Biochemist: The feature that stands out on this target is a leucine on a helix, exposed among several acidic side chains. It offers a binder a greasy foothold surrounded by negative charge. The target is a VRR-NUC domain-containing protein from Pyramidobacter, and the sequence here may be only one domain of it.
Target sequence: MLEKDLEKYFNAAAERKGYMSLKFVSPAWRGVPDRIVFGAGRCYLVEFKNGLEGRLSKLQEFMFWRFKIRGFPVTVLRTKEEVDLFVDGLSSVRLSASGDRVDP
The binder is a nanobody, numbered sequentially along the chain rather than by an antibody scheme.
Starting design: QVQLVESGGGLVQAGGSLRLSCAASGFTISDYNVYWYRQAPGKEREWVAAINANGDVTRYADSVKGRFTISRDNAKNTVYLQMNSLKPEDTAVYYCNVRLGFGSPKYEYYWGQGTQVTVSA

Modelled complex:
């Protein structure tokens, strides 16, 4: 599964639980994770890697450590099974009828 | 040193049961998700089961659902795979795998050496 396909799968799964997944872009800093994800009063940092061979760059390793020491460890996902395990562990977010998503 | 040791494999008749253990040393297994994989001769390694760090979420491959149960005992730094209603198709070397989070470069996957499970007809 290509990295972009895994990310798309993750976004759909997270959205079904009422989580907002946003692309994380930092113009001044290299190595930030792919996504910042919000829901149930929590913030998650998520990085996708291409299969078993995908590795963090040294810049990513250092940047992810900087997040971790501030209490925001980055979750690295490489497979559908890892995505499913992570998303299943998220608390569901019930959304109102006012335009937010609503759990089934 | 980080080490995973699988045990509990053996020869069993079809319909029988085995419990595999994955004992961790050199790190606290409760901080990590744990995955079981298996590899039959001439086949690719396939995912079997997973349990998250908290132990409250488990997932299984379709081929083992209802027969296998993954669990953890964090006091013993160990994860188990209970395998019931075993079939000859379950014959494989079983590996546990830990997905290390960031904080330890180059240790994103760690594998044990595996334990053989053989299911006779």
């Amino acid at each position: 599964m290509l990295e972009k396909d895994l990310e798309k799968y993750f976004n759909a799964a997270a959205e079904r639980k009422g989580y907002m997944s946003l692309k994380f872009v930092s113009p001044a800093w290299r190595g930030v994770p792919d996504r910042i994800v919000f829901g149930a009063g929590r913030c998650y940092l998520v990085e996708f890697k291409n299969g078993l061979e995908g590795r963090l760059s040294k810049l990513q390793e250092f940047m992810f450590w900087r997040f971790k020491i501030r209490g925001f460890p980055v979750t690295v996902l490489r497979t559908k099974e890892e995505v499913d395990l992570f998303v299943d562990g998220l608390s569901s977010v019930r959304l109102s009828a006012s335009g937010d998503r609503v759990d089934p | 040193q980080v080490q995973l040791v699988e045990s509990g494999g053996g020869l069993v008749q079809a319909g029988g049961s085995l419990r595999l253990s994955c004992a961790a040393s050199g790190f606290t297994i409760s901080d990590y998700n744990v995955y079981w994989y298996r590899q039959a001769p001439g086949k690719e390694r396939e995912w079997v089961a997973a349990i998250n760090a908290n132990g409250d979420v488990t997932r299984y491959a379709d081929s083992v659902k209802g027969r296998f149960t993954i669990s953890r005992d964090n006091a013993k730094n160990t994860v188990y795979l209970q395998m019931n209603s075993l079939k000859p198709e379950d014959t494989a070397v079983y590996y546990c795998n830990v997905r290390l989070g960031f904080g330890s470069p180059k240790y994103e996957y760690y594998w044990g050496q595996g334990t053989q499970v053989t299911v006779s007809a």

Structural biologist: Everything we discuss, structures and binding outcomes alike, comes from computation; none of it has been measured. The leucine is the target's L85, and the acids around it include the target's E81, E82, D84 and D88. Nearby loops add the target's L52 and the basic R78. In the starting model, the binder's N33, Y35, A50, N52, V57 and R59 all touch L85, while its R99 forms a salt bridge with E82. Each variant changes the working design, meaning the best one so far.

Biochemist: Start in CDR2. D56G replaces an acid with no side chain at all. What does the model make of it?

Structural biologist: The predicted effect is negative, so the working design stays as it is. D56 has no steady contact with the target, and with G56 the model doesn't settle on a trustworthy pose. The contacts therefore don't explain the loss. One possible reason is that glycine makes the loop more flexible.

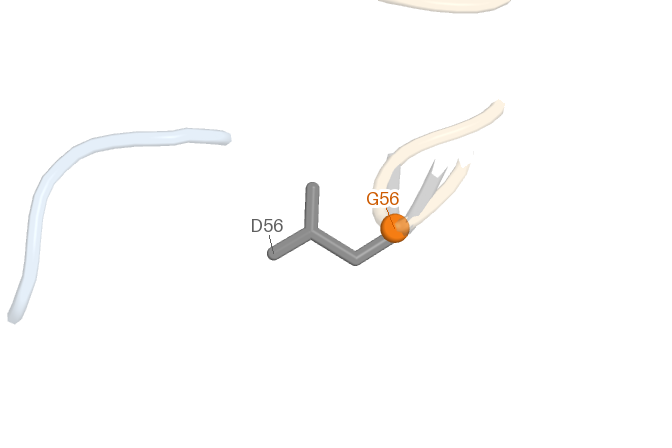
Close-up of D56G, with the old side chain in gray and the new one in orange; target residues are blue in these views, but none is close enough to be drawn here. In every panel, a dashed line is a polar contact in that particular model; only those that persist from model to model count as bonds in the text.

Biochemist: Next door, V57L keeps the side chain greasy and makes it slightly larger. How does that variant fare?

Structural biologist: It is inferior by the score, and V57 stays. In the working design V57 rests against the target's L85 and D88. With L57 the model again gives no pose worth reading in detail. The extra bulk may fit poorly in a spot that valine already fills, but that is only an inference.

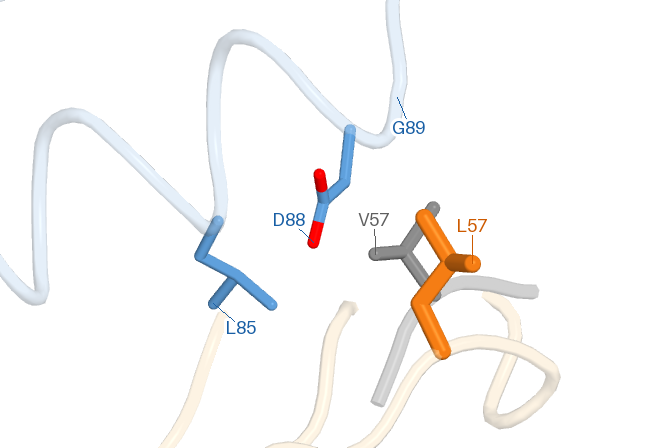
Close-up of V57L beside the target's L85, D88 and G89.

Biochemist: Now a double variant: Y35N in CDR1 with F102R in CDR3. Two aromatic rings give way to polar side chains.

Structural biologist: The model sees next to no difference, and the working design is kept. That is surprising, because both positions lose their contacts. Y35 had been lying against the target's E82 and L85, and F102 against its L56 and F64; N35 and R102 hold nothing steadily. P105 also lets go of the target's E61. The contacts don't explain why the prediction holds level, and the pairing can't show what either mutation does alone.

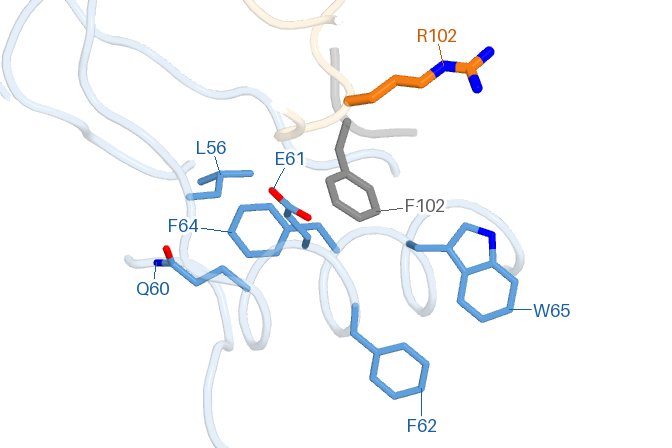
Close-up of F102R near the target's L56, E61, F64 and W65.

Biochemist: L100E is a single mutation in CDR3, from a greasy side chain to an acidic one. Does an acid make sense against such an acidic site?

Structural biologist: By the model, this variant is more likely to bind, and it becomes the working design. Neither L100 nor E100 touches the target steadily, so the gain isn't a new contact at that position. The changes are further along: Y109 now hydrogen-bonds to the backbone of the target's L52 and lies against its E53, and W111 hydrogen-bonds to E53. In exchange, R99 loses its hydrogen bond to the backbone of V76. A charged side chain may simply suit an exposed position better than leucine does.

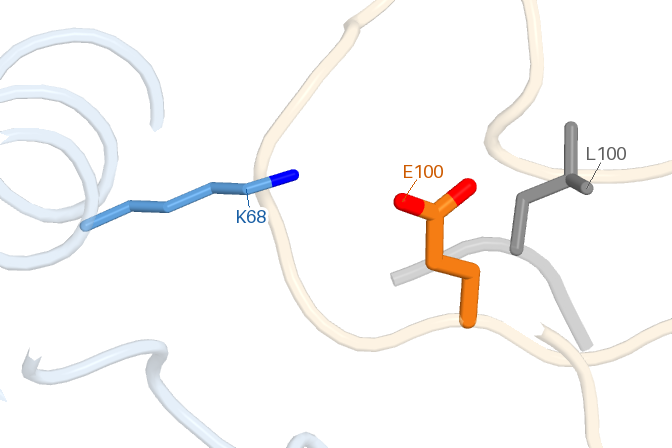
Close-up of L100E, with the target's K68 nearby.

Biochemist: Back to CDR2 for N54G, which removes another polar side chain from the loop.

Structural biologist: The computed effect is essentially neutral, so N54 remains. Neither residue has a steady contact with the target, and no other contact changes. The side chain at 54 seems to matter little here.

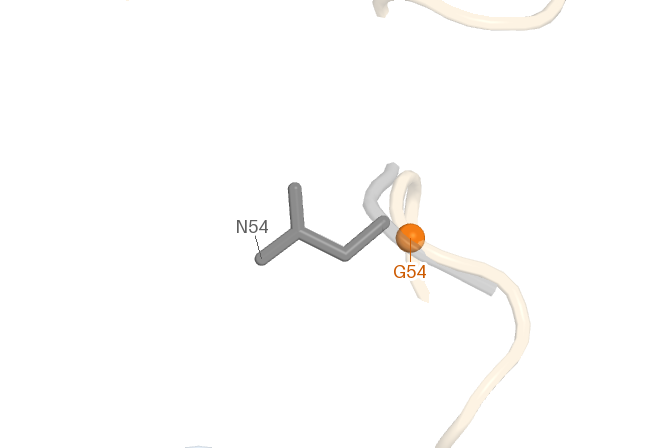
Close-up of N54G, where no target residue is close enough to be drawn.

Biochemist: The next variant pairs A53D in CDR2 with E100R in CDR3. One adds an acid, and the other reverses a charge.

Structural biologist: The modelled interface improves by a large margin, and both mutations are carried forward. Neither D53 nor R100 touches the target steadily, yet the whole pose shifts. Y35 now reaches the target's E81 as well as E82 and L85, and Y37 both hydrogen-bonds to E81 and lies against it. R99 forms salt bridges with both E81 and E82, while F102 nestles among T75, L77, E82, L85 and F86. A positive charge at 100 may suit this acidic surface, but the two mutations arrive together, so the credit can't be divided.

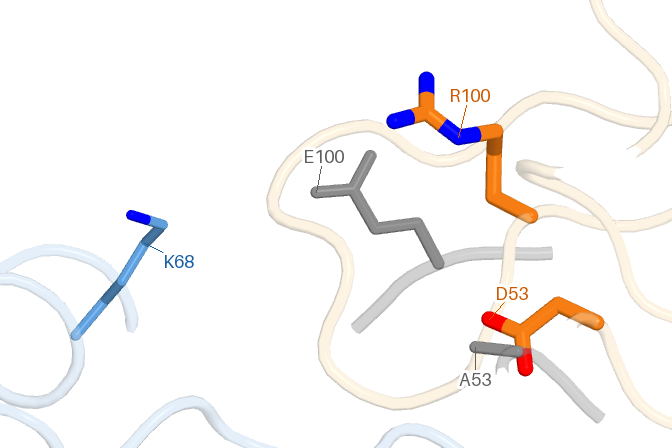
Close-up of E100R and A53D, with the target's K68 nearby.

Biochemist: With that pose in place, Y35R puts a positive charge in CDR1, facing those glutamates. On paper, that sounds attractive.

Structural biologist: It is computed to be strongly unfavorable, and Y35 is retained. The tyrosine lies against the target's E81, E82 and L85, touching acid and grease at once. With R35 the model finds no dependable pose, so we can't say what the arginine does. A likely reason is that charge alone doesn't replace the tyrosine's aromatic surface against L85.

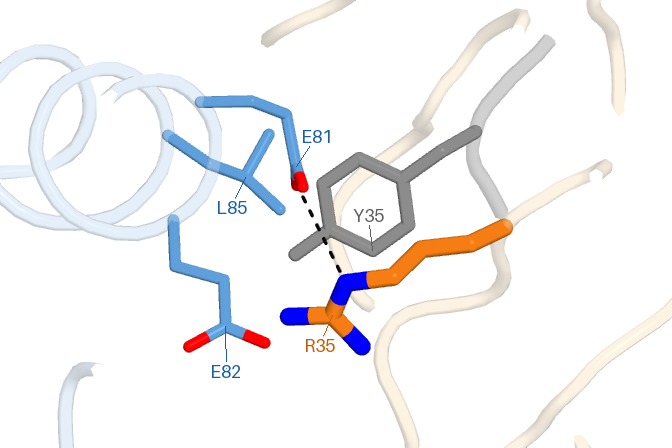
Close-up of Y35R beside the target's E81, E82 and L85.

Biochemist: R99Y is the opposite trade, with a CDR3 arginine becoming an aromatic ring.

Structural biologist: This variant is far less likely to bind, by the model, so R99 stays. R99 makes salt bridges with the target's E81 and E82, hydrogen-bonds to T79 and packs against L52. Y99 hydrogen-bonds to R78 and E82, but it can't form a salt bridge. The pose shifts too, and Y37 loses E81. The missing positive charge is the simplest explanation.

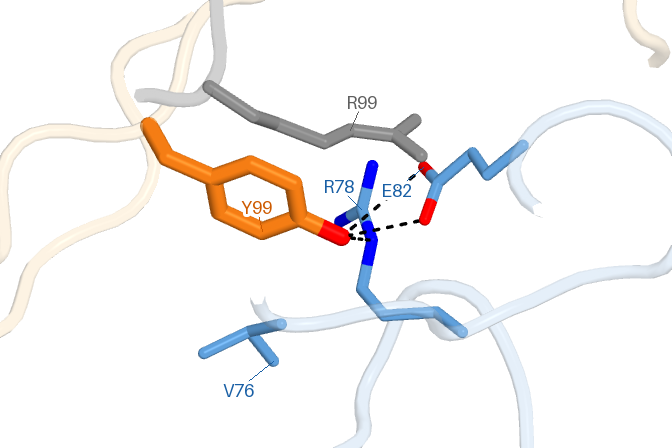
Close-up of R99Y near the target's V76, R78 and E82, with the old binder laid onto the new pose.

Biochemist: Y35N returns, this time by itself and in the newer pose. Does it behave as it did in the earlier pair?

Structural biologist: No, the predicted effect is now sharply negative, and Y35 is kept. N35 has no steady contact, so the packing on the target's E81, E82 and L85 disappears. Y37 also loses E81, and R99 gives up its hydrogen bond to T79. Asparagine is polar but small, and probably can't cover L85 as the ring does. The earlier pair was tested in a different pose, where less seems to depend on this tyrosine.

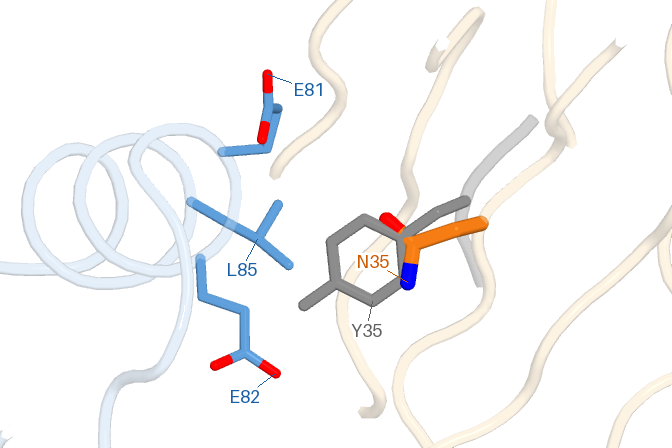
Close-up of Y35N beside the target's E81, E82 and L85.

Biochemist: Another double: N52K in CDR2 with F102I in CDR3. The first adds a positive charge, and the second swaps an aromatic side chain for a smaller greasy one.

Structural biologist: The modelled interface deteriorates badly, and neither mutation is kept. N52 had been sitting on the target's L85; K52 only grazes L85 and G89. F102 had touched T75, L77, E82, L85 and F86, whereas I102 just brushes T75. Isoleucine probably fills too little of that pocket, though N52K may share the blame.

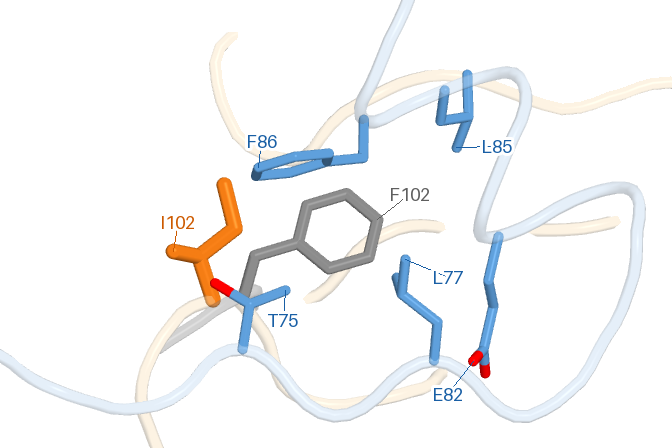
Close-up of F102I among the target's T75, L77, E82, L85 and F86.

Biochemist: Now R100E with S104A, both in CDR3. The first brings back the acid that position 100 carried earlier.

Structural biologist: It is much inferior by the score, so R100 and S104 stay. Neither residue at 100 has a steady contact, and A104 only skims the target's P73. The damage shows elsewhere: Y37 lets go of E81, and R99 loses its salt bridge with E81, although Y107 gains L56 and V76. An acid at 100 may sit badly near so many target acids, but S104A could contribute.

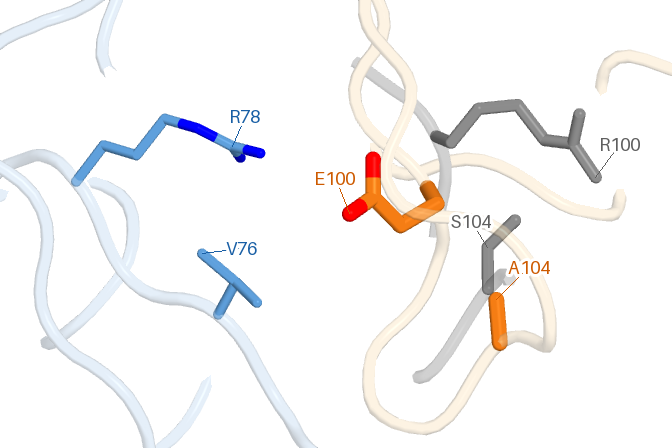
Close-up of S104A and R100E near the target's V76 and R78.

Biochemist: D53E with R100P touches both positions from the earlier double. One keeps its charge and gains length; the other loses its charge and stiffens.

Structural biologist: The computed effect is heavily unfavorable, and the working design is unchanged. None of the four side chains involved holds the target steadily. Even so, R99 loses its salt bridge with the target's E81, Y37 no longer lies against E81, and Y107 loses its hydrogen bond to the backbone of L52. Proline may force the loop into a less suitable shape, but the contacts can't separate its effect from that of D53E.

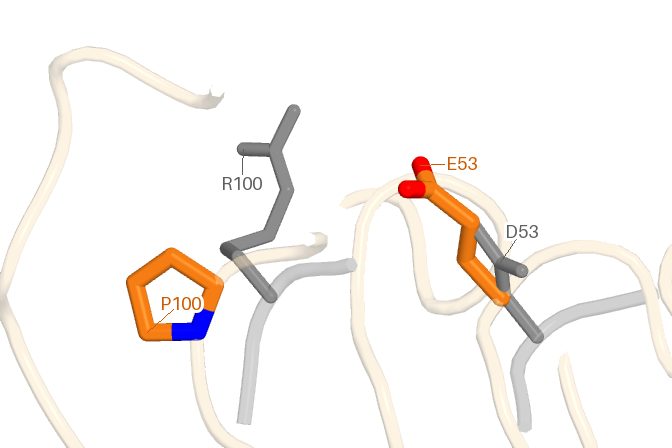
Close-up of D53E and R100P, where no target residue is close enough to be drawn.

Biochemist: R99K and P105L come together in CDR3. The first keeps the positive charge, and the second offers more greasy surface.

Structural biologist: This variant is far less likely to bind, by the model, and both original residues remain. K99 keeps a salt bridge with the target's E82 but loses the one with E81, along with its contacts to T79 and L52. L105 actually gains neighbors, touching F64 and W65 as well as K68. The extra grease doesn't rescue the prediction. Arginine can make more polar contacts than lysine, which fits the losses at 99, though P105L could also do harm.

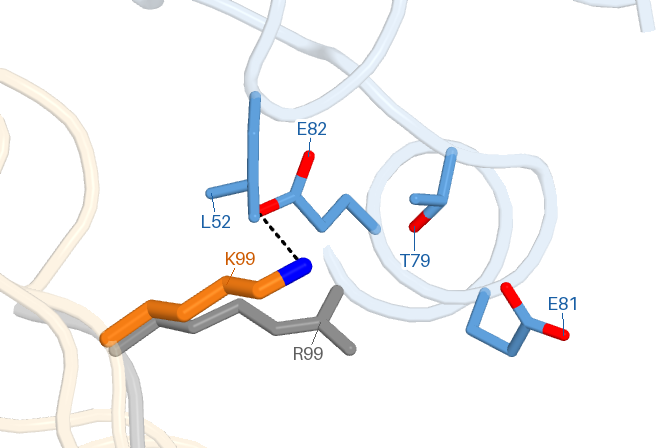
Close-up of R99K beside the target's L52, T79, E81 and E82.

Biochemist: S104A appears again, now with Y109D. That puts an acid where an aromatic ring was, also in CDR3.

Structural biologist: The predicted effect is strongly negative, and Y109 stays. Y109 lies against the target's L52. D109 gives that up for a salt bridge with R78, while A104 only grazes W65. The pose shifts, and Y107 loses its hydrogen bond to the backbone of L52. One new salt bridge probably doesn't make up for the lost aromatic surface, though S104A is part of the change.

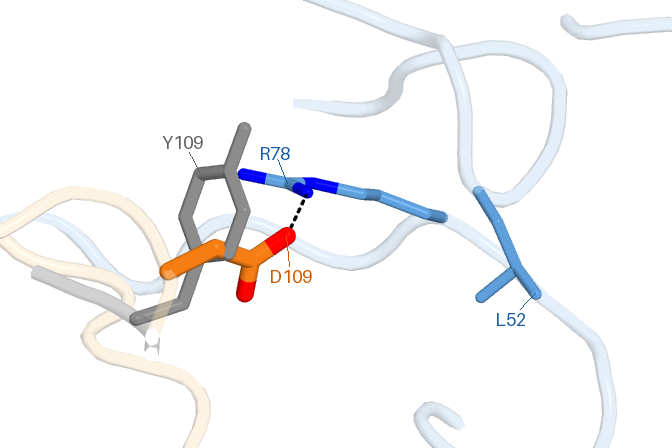
Close-up of Y109D near the target's L52 and R78, with the old binder laid onto the new pose.

Biochemist: R59Y in CDR2 with Y107H in CDR3: an arginine becomes aromatic, and one aromatic ring replaces another.

Structural biologist: By the score it is neither superior nor inferior in any meaningful way, so the working design is retained. R59 had salt bridges with the target's D84 and D88; Y59 still lies against both but loses the charge pairing and its contact with L85. H107 keeps the hydrogen bond to the backbone of L52 and adds one to R78, while its own backbone bonds to R55. Gains at 107 may offset losses at 59, but the pair can't prove it.

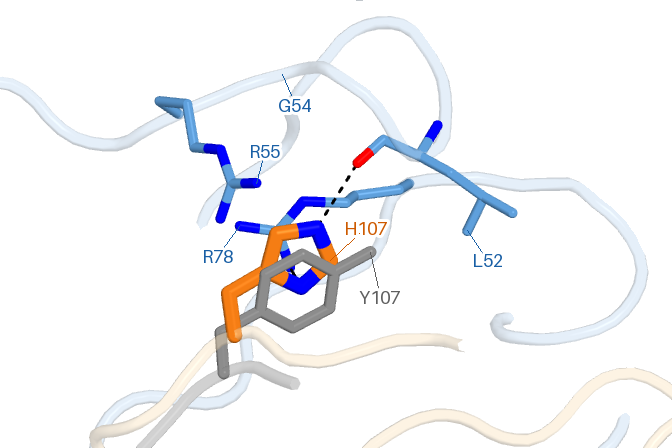
Close-up of Y107H near the target's L52, G54, R55 and R78.

Biochemist: T58V in CDR2 is paired with N97D in CDR3. One makes its position greasier, and the other adds an acid.

Structural biologist: It is computed to be unfavorable, and both original residues stay. The direct contacts are faint: T58 just reaches the target's D88 and V58 doesn't, while position 97 skims L52 either way. The clearer loss is R99's salt bridge with E81. Another acid close to an acidic site may be unhelpful, but T58V can't be ruled out as a cause.

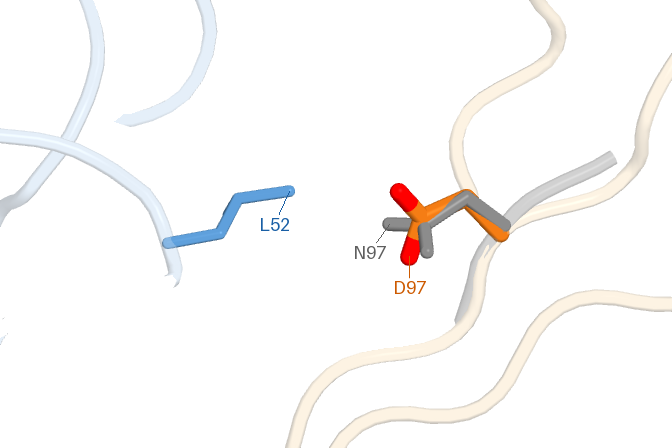
Close-up of N97D beside the target's L52.

Biochemist: Y107D tests position 107 alone, with an acid instead of a ring.

Structural biologist: The modelled interface deteriorates severely, and Y107 stays. Y107 hydrogen-bonds to the backbone of the target's L52 and packs against L52 and R78. D107 forms a salt bridge with R78 and moves its other contacts to L56, but Y37 loses E81 and R99 loses T79. The small acid lacks the ring's broad surface, which probably outweighs the new charge pairing.

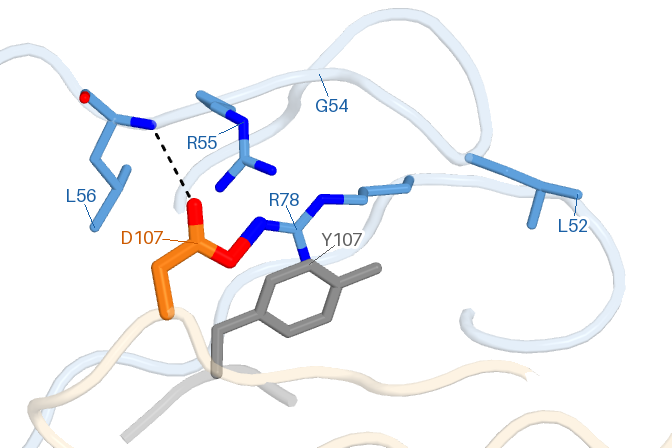
Close-up of Y107D near the target's L52, R55, L56 and R78.

Biochemist: Which design stands at the end, and how does it differ from the start?

Structural biologist: The design carrying D53 and R100 is the overall best, with a predicted result far better than the start's. It differs by two mutations, A53D and L100R, the latter reached by way of E100.
Final design: QVQLVESGGGLVQAGGSLRLSCAASGFTISDYNVYWYRQAPGKEREWVAAINDNGDVTRYADSVKGRFTISRDNAKNTVYLQMNSLKPEDTAVYYCNVRRGFGSPKYEYYWGQGTQVTVSA

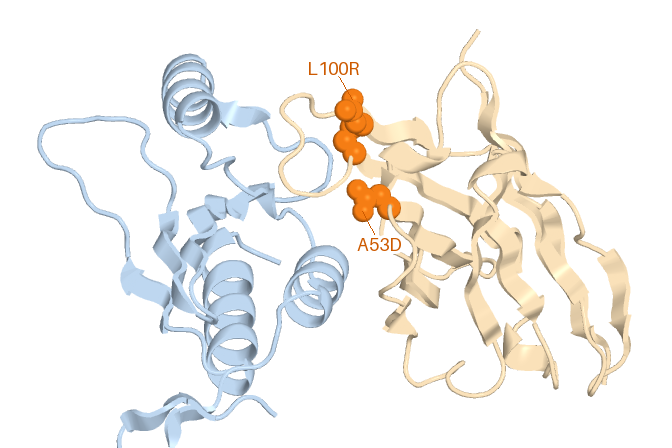
The whole final complex, with the target in pale blue, the binder in pale orange and the side chains that differ from the start as orange spheres.

Biochemist: So what does this target want from a binder?

Structural biologist: The predictions favor greasy and aromatic cover over L85, ringed by positive charge for the acids. Y35 is central: in the final pose, both asparagine and arginine there are far worse. V57 also belongs to this cover, and even leucine is a poor substitute. F102 fills the neighboring pocket, and a large ring looks best there, though isoleucine was only tried alongside N52K.

Biochemist: And the charged and loop-facing positions?

Structural biologist: Position 99 favors arginine, which pairs with both E81 and E82. Tyrosine fails there by itself, and lysine fails alongside P105L. R59 pairs with D84 and D88, but tyrosine may be tolerated, since R59Y with Y107H comes out level. Around L52 and R78, position 107 wants an aromatic side chain, and 109 probably does too. Avoid trading those rings for acids, even when a salt bridge with R78 appears in return.

Biochemist: What about positions that don't touch the target?

Structural biologist: They still deserve care. D53 and R100 arrive together with the largest gain, and changing both again is costly, yet neither makes a steady contact. At 100, leucine looks poorer than a charged residue, and arginine looks best, with its share of the credit unresolved. D56 is better left alone, while N54 appears free to change, at least to glycine.